# Shaping a minibinder for a Pseudoalteromonas ABM domain protein

The target is an ABM domain-containing protein from the marine bacterium Pseudoalteromonas. Its binding site spans two helical stretches and the neighboring loops, mixing acidic, polar and nonpolar side chains.

The target sequence is: MSTNYVEIATFKLANGVTEADFLEQNEHFMAYIKAQPGLLYRSVSKHADSGVYTDLVYWNTLDDAKRVQAAFEHEPVCQQFAALIDKDSLSLALTEVVAQTPCSE

The starting design is a helical minibinder of 71 residues: NVLRYLMQNPAVRGTVQIFSRKLREGDFDGAEAFLDRVEDVNREQDTEMAREVLPGLRLMREALARARAAQ

This is the structural model for those sequences.
Amino acid sequence: MSTNYVEIATFKLANGVTEADFLEQNEHFMAYIKAQPGLLYRSVSKHADSGVYTDLVYWNTLDDAKRVQAAFEHEPVCQQFAALIDKDSLSLALTEVVAQTPCSE
Amino acid sequence: NVLRYLMQNPAVRGTVQIFSRKLREGDFDGAEAFLDRVEDVNREQDTEMAREVLPGLRLMREALARARAAQ
Repeated sequence: MSTNYVEIATFKLANGVTEADFLEQNEHFMAYIKAQPGLLYRSVSKHADSGVYTDLVYWNTLDDAKRVQAAFEHEPVCQQFAALIDKDSLSLALTEVVAQTPCSE
Repeated sequence: NVLRYLMQNPAVRGTVQIFSRKLREGDFDGAEAFLDRVEDVNREQDTEMAREVLPGLRLMREALARARAAQ
């Protein structure tokens, strides 16, 4: 039984970037991330009042999560996705899953 | 034509798709601002990655200039 990890990102879109822009690039990023070993689940949600997005990604192992985090240094699809995010608003955490409903076992 | 060529390259496909939509909508200022943002991000990144993306950005800026001139 492996320890699962969840990556939690909260952010606003960069100035001048619309949700339509973000969702278009998100389709390309989703195709990339679906192909990555160890992906268990991903969702992106939005808090309507604040305009803050939450991107949740569940990974099978810590190494799986770290490999994709490192991909942002060299994968253009990751960089194209990151370009739409206000970097000053970004909060990123990678945390160990200590309890969850059965979806990864 | 150039935009169709760039769509074949996964490295810039998302950027080109968004840029092309802004051109079709006539939002030339928005298209320019979008390219500026993508360029800034790529200049902050690894130099090797910039070699993959920046030439495509230059071609898109040329296409924007032609679109503005055609108005």

Every structure and binding outcome here is a prediction from a modeled interface, not a measurement. Each step makes one substitution in the binder and compares the result with the parent sequence, the best design so far.

## 1. What does Gln17Glu do to binding?

Gln17Glu is predicted to diminish binding. In the parent, Gln17 on the binder's second helix hydrogen bonds to target His28, but the variant has no reliable bound structure. Glutamate gives up the amide's hydrogen bond donor and may be repelled by nearby target Glu24.

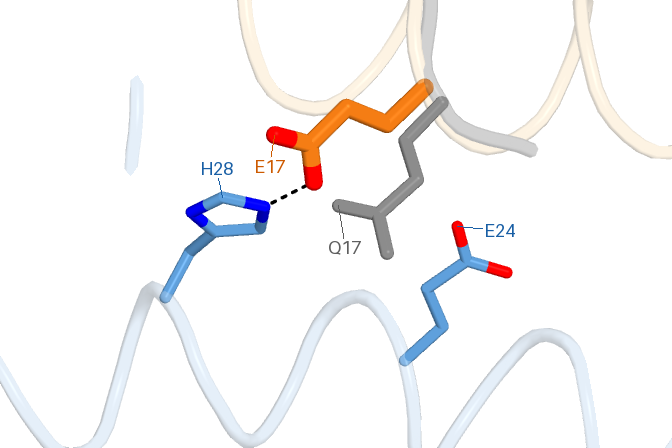
Gln17Glu is shown near target Glu24 and His28, with the old side chain in gray, the new one in orange and target residues in blue. Each close-up shows one of several predicted models, with close polar atoms joined by dashes; the text counts only contacts that most of the models share.

## 2. How does Arg37Ser fare?

With Arg37Ser, predicted affinity is far lower. Arg37, on the binder's third helix, lies against target Ala14 and Ala83 and hydrogen bonds to the backbone of target Asn15. The variant's placement is uncertain, but serine is probably too short to span these parts of the site.

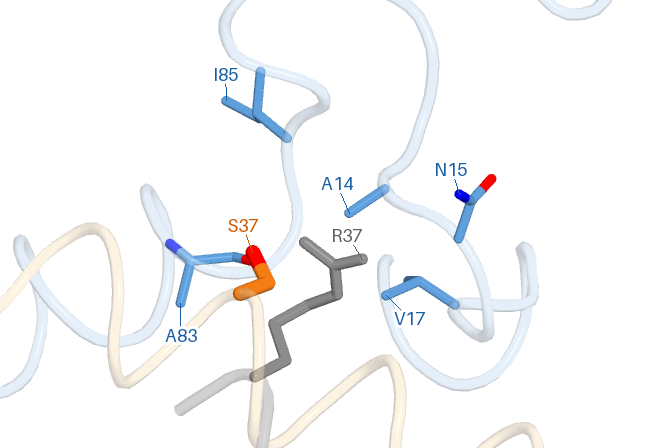
Arg37Ser is shown with target Ala14, Asn15, Val17, Ala83 and Ile85.

## 3. What happens with Val41Thr?

Computed binding goes down sharply with Val41Thr. Val41, also on the binder's third helix, rests on target Ala83. Threonine is similar in shape but trades a methyl for a hydroxyl, which may be costly to bury against alanine. The modeled complex is too uncertain to confirm this.

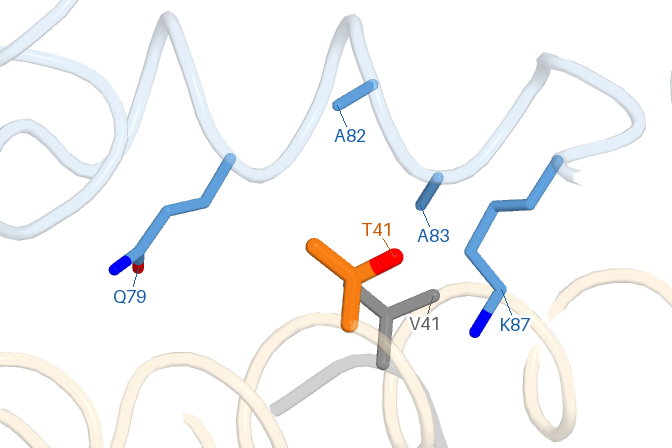
Val41Thr appears beside target Gln79, Ala82, Ala83 and Lys87.

## 4. What is the effect of Thr15Ser?

Thr15Ser is predicted to diminish binding greatly. Thr15, on the binder's second helix, hydrogen bonds to target Gln80 through both backbone and side chain, whereas the variant cannot be placed with confidence. Serine keeps the hydroxyl, so the missing methyl may matter for filling space or holding the local shape.

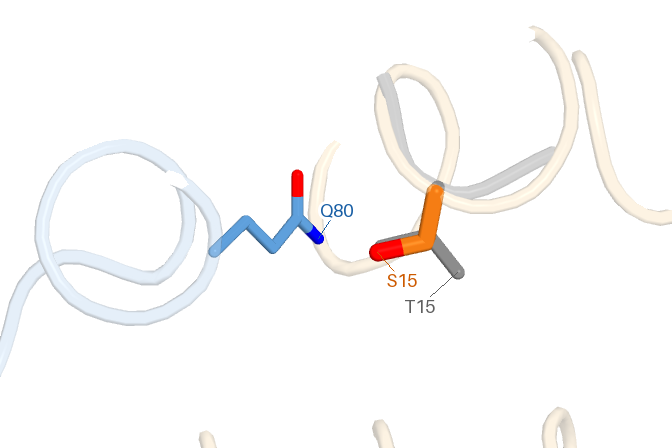
Thr15Ser is drawn next to target Gln80.

## 5. How does the interface respond to Val12His?

Predicted affinity is much lower with Val12His. Val12 sits in a binder loop and only grazes target Gln80, and the variant yields no dependable complex. The contacts do not explain so large a loss.

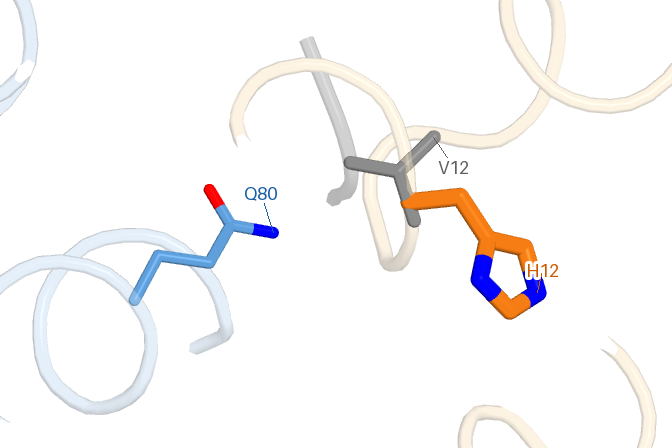
Val12His is shown near target Gln80.

## 6. What comes of Val41Met?

Val41Met sends computed binding down. It replaces the binder's compact valine, which meets target Ala83, with a longer nonpolar chain, and the binding arrangement becomes uncertain. Methionine's flexibility may make it a poor match for this surface.

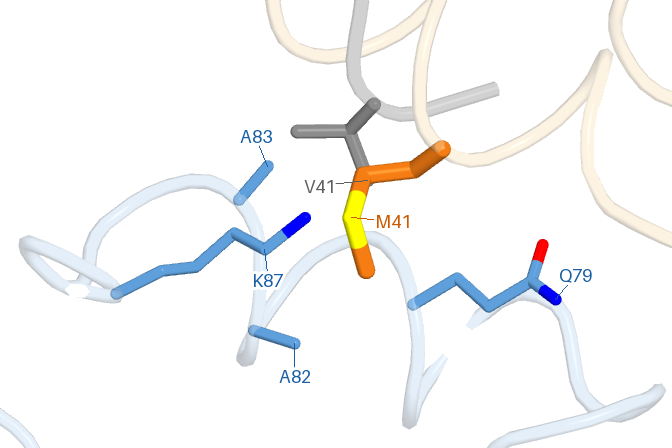
Val41Met is drawn with target Gln79, Ala82, Ala83 and Lys87.

## 7. What does Ile18Tyr change?

With Ile18Tyr, predicted affinity is far lower. Ile18, on the binder's second helix, nestles against target Asp21 and Glu24. A tyrosine ring may be too bulky for that space, though there is no trustworthy model of the bound variant to check.

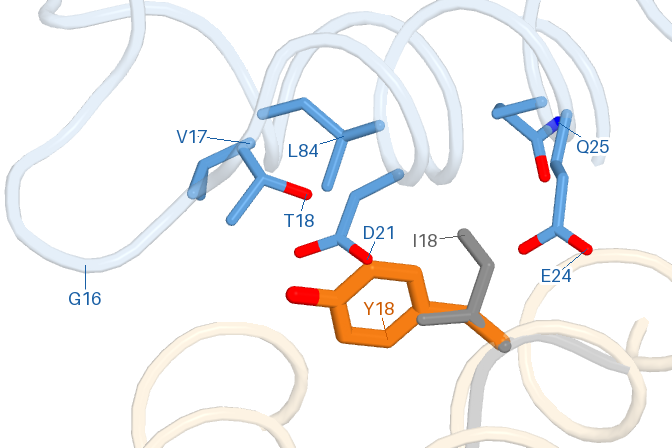
Ile18Tyr is overlaid on the parent's pose, among target residues including Asp21, Glu24, Gln25 and Leu84.

## 8. How does Thr15Tyr fare?

Thr15Tyr is predicted to boost binding greatly, and it becomes part of the parent sequence. The threonine's hydrogen bonds to target Gln80 give way to a ring lying against target Gln80 and Ala83. Together with the serine result, this suggests that covering surface matters more here than keeping those bonds.

Other contacts shift and may contribute. Binder Arg37 now hydrogen bonds to the target backbone at Ala83 and Ile85 instead of Asn15, and binder Gln17 settles against target His28. Binder Glu44 loses its salt bridge to target Lys87.

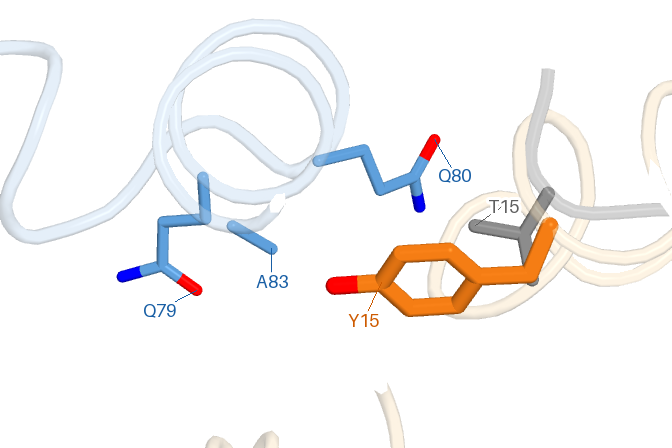
Thr15Tyr appears beside target Gln79, Gln80 and Ala83.

## 9. What follows from Arg21Ala?

Computed binding goes down steeply with Arg21Ala. Arg21, on the binder's second helix, touches target Ala20 and forms salt bridges with target Asp21 and Glu24. The variant has no well-defined binding position, probably because alanine lacks the charge and reach to engage this acidic patch.

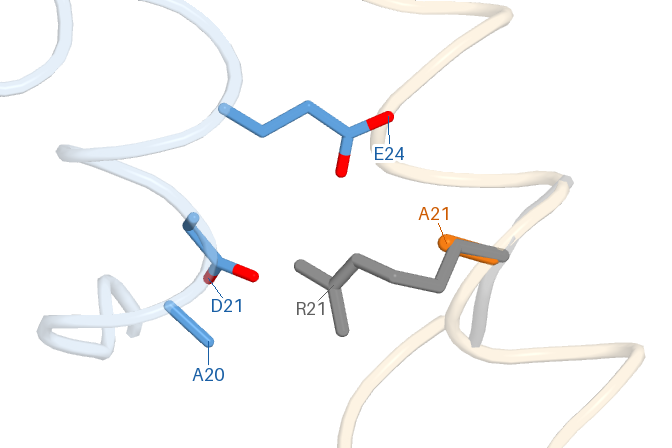
Arg21Ala is overlaid on the parent's pose, with target Ala20, Asp21 and Glu24.

## 10. What is the effect of Met49Lys?

Predicted affinity is lower with Met49Lys. Met49, on the binder's fourth helix, sits against target Pro76 and Gln79, while lysine only brushes target Glu73 and Gln79. The likely cost is the lost nonpolar contact with the proline ring, with no salt bridge to replace it.

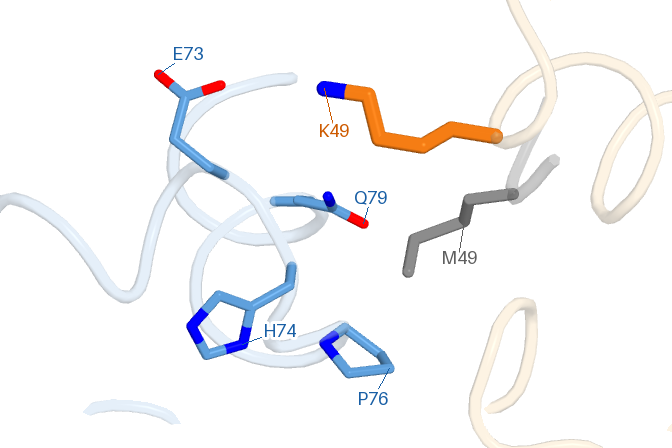
Met49Lys is shown with target Glu73, His74, Pro76 and Gln79.

## 11. What does Val41Phe do to binding?

Computed binding goes up with Val41Phe, which joins Thr15Tyr in the parent sequence. Where valine reaches only target Ala83, phenylalanine covers target Gln79, Ala82 and Ala83. Binder Met49 also gains contact with target His74. A broad, rigid ring seems to suit this alanine-rich patch in a way that polar threonine and flexible methionine do not.

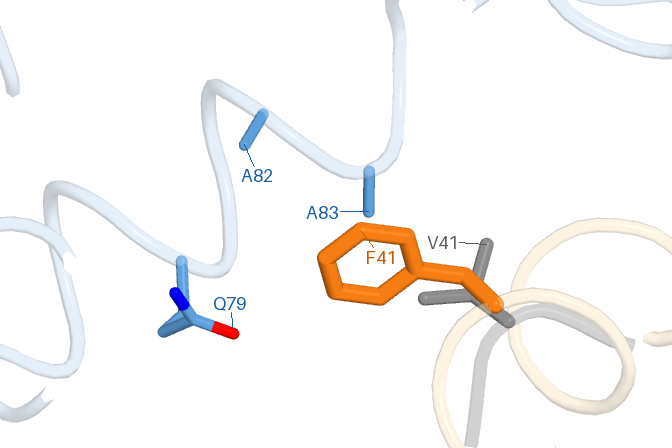
Val41Phe is drawn beside target Gln79, Ala82 and Ala83.

## 12. What happens with Ala33Glu?

Ala33Glu leaves predicted affinity about the same, so the parent keeps alanine. Either residue at this spot on the binder's third helix only skims target Gly16. The position appears to lie at the rim of the interface, where a charge can stay in water.

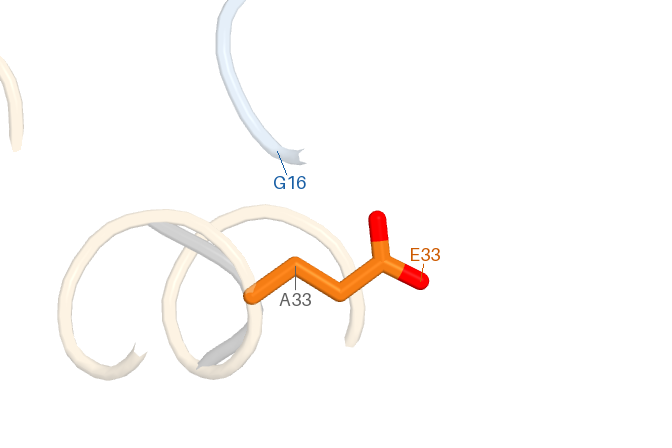
Ala33Glu is shown near target Gly16.

## 13. What does Gln45Arg change?

Computed binding holds about steady with Gln45Arg, and the substitution is not kept. Gln45, in a binder loop, makes only glancing contact with target Gln79, while arginine hydrogen bonds to it. That bond may earn little because it competes with water and restrains a flexible side chain.

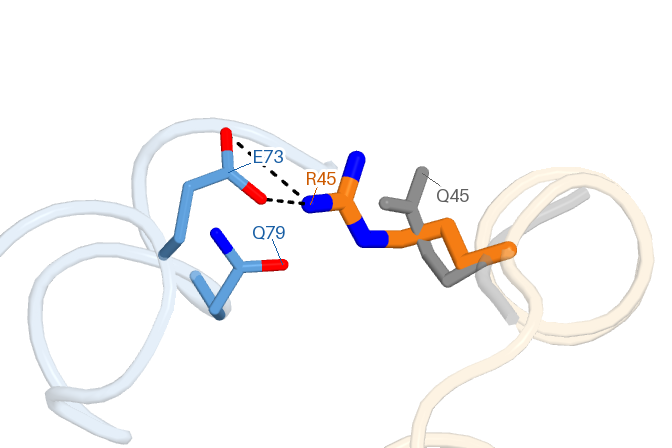
Gln45Arg appears with target Glu73 and Gln79.

## 14. How does the interface respond to Ala11Leu?

With Ala11Leu, predicted affinity is essentially unchanged, and the parent stays as it is. This binder loop position keeps its backbone hydrogen bond to target Gln80, and leucine adds contact with target Pro76. Meanwhile, binder Gln17 stops leaning on target His28 and gains packing and a hydrogen bond with target Glu24. The gains and losses may cancel.

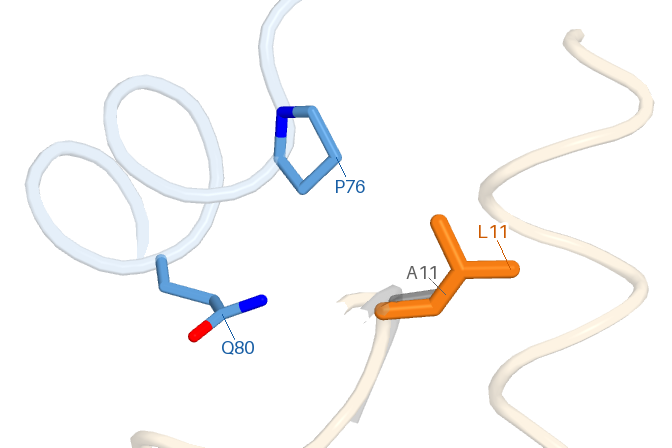
Ala11Leu is drawn next to target Pro76 and Gln80.

## 15. What comes of Arg37Tyr?

Arg37Tyr is predicted to diminish binding severely. Like arginine, the binder's tyrosine meets target Ala14 and hydrogen bonds to the target backbone at Ala83 and Ile85, and it even adds packing against Ala83. These contacts do not account for the drop. Arginine's positive charge may matter, since it suits backbone carbonyls and an acidic target, and neither tyrosine nor serine supplies it.

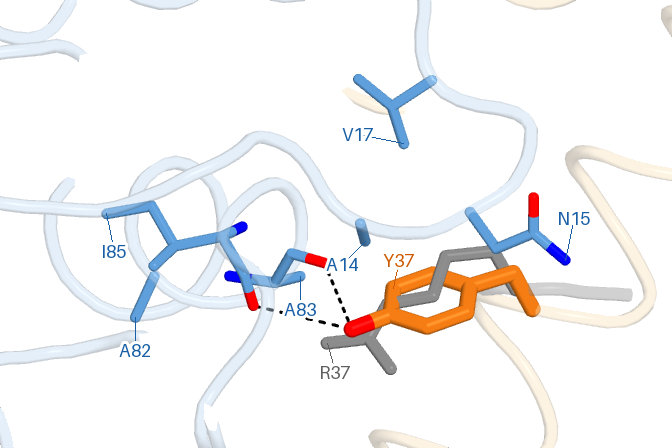
Arg37Tyr is shown with target Ala14, Asn15, Val17, Ala82, Ala83 and Ile85.

## 16. How does Phe41Leu fare?

Predicted affinity is much lower with Phe41Leu, so phenylalanine stays. Leucine holds on to target Ala83 but loses target Gln79 and Ala82. Binder Ile18 also trades contact with target Glu24 for target Leu84, and binder Arg37 loses its hydrogen bond to the backbone of target Ile85. The ring may both cover its own patch and keep its neighbors aligned.

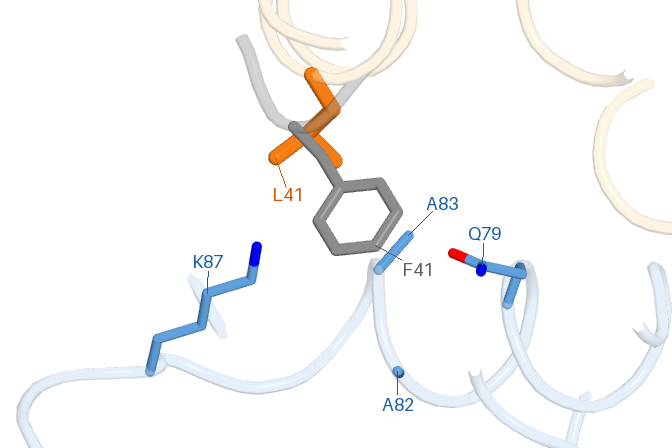
Phe41Leu appears beside target Gln79, Ala82, Ala83 and Lys87.

## What this target wants from a binder

The best design overall is Thr15Tyr/Val41Phe, whose predicted affinity is far higher than the starting design's and whose interface is modeled with confidence.

Its sequence is: NVLRYLMQNPAVRGYVQIFSRKLREGDFDGAEAFLDRVEDFNREQDTEMAREVLPGLRLMREALARARAAQ

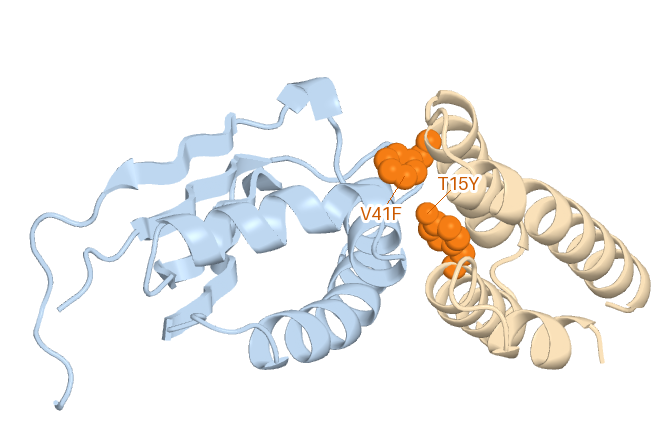
The final complex shows the target in pale blue and the binder in pale orange, with the Thr15Tyr/Val41Phe side chains as orange spheres.

The predictions favor aromatic rings over the target helix from Gln79 to Ala83: tyrosine at binder position 15 and phenylalanine at 41. Shape appears to matter as well as nonpolar character, since methionine and leucine at 41 each lower predicted affinity relative to their parents. The small polar alternatives, serine at 15 and threonine at 41, are also disfavored.

The models also favor keeping binder Arg21 against target Asp21 and Glu24, and binder Arg37 against the target backbone at Ala83 and Ile85. In support, they prefer a neutral amide at binder position 17 beside target His28, a compact nonpolar side chain at 18, and methionine at 49 against target Pro76.

The computed results argue against shortening either arginine, putting tyrosine at binder position 18 or 37, adding glutamate at 17 or lysine at 49, or replacing binder Val12 with histidine. The substitutions tried at binder positions 11, 33 and 45 make little predicted difference, even when they add a contact.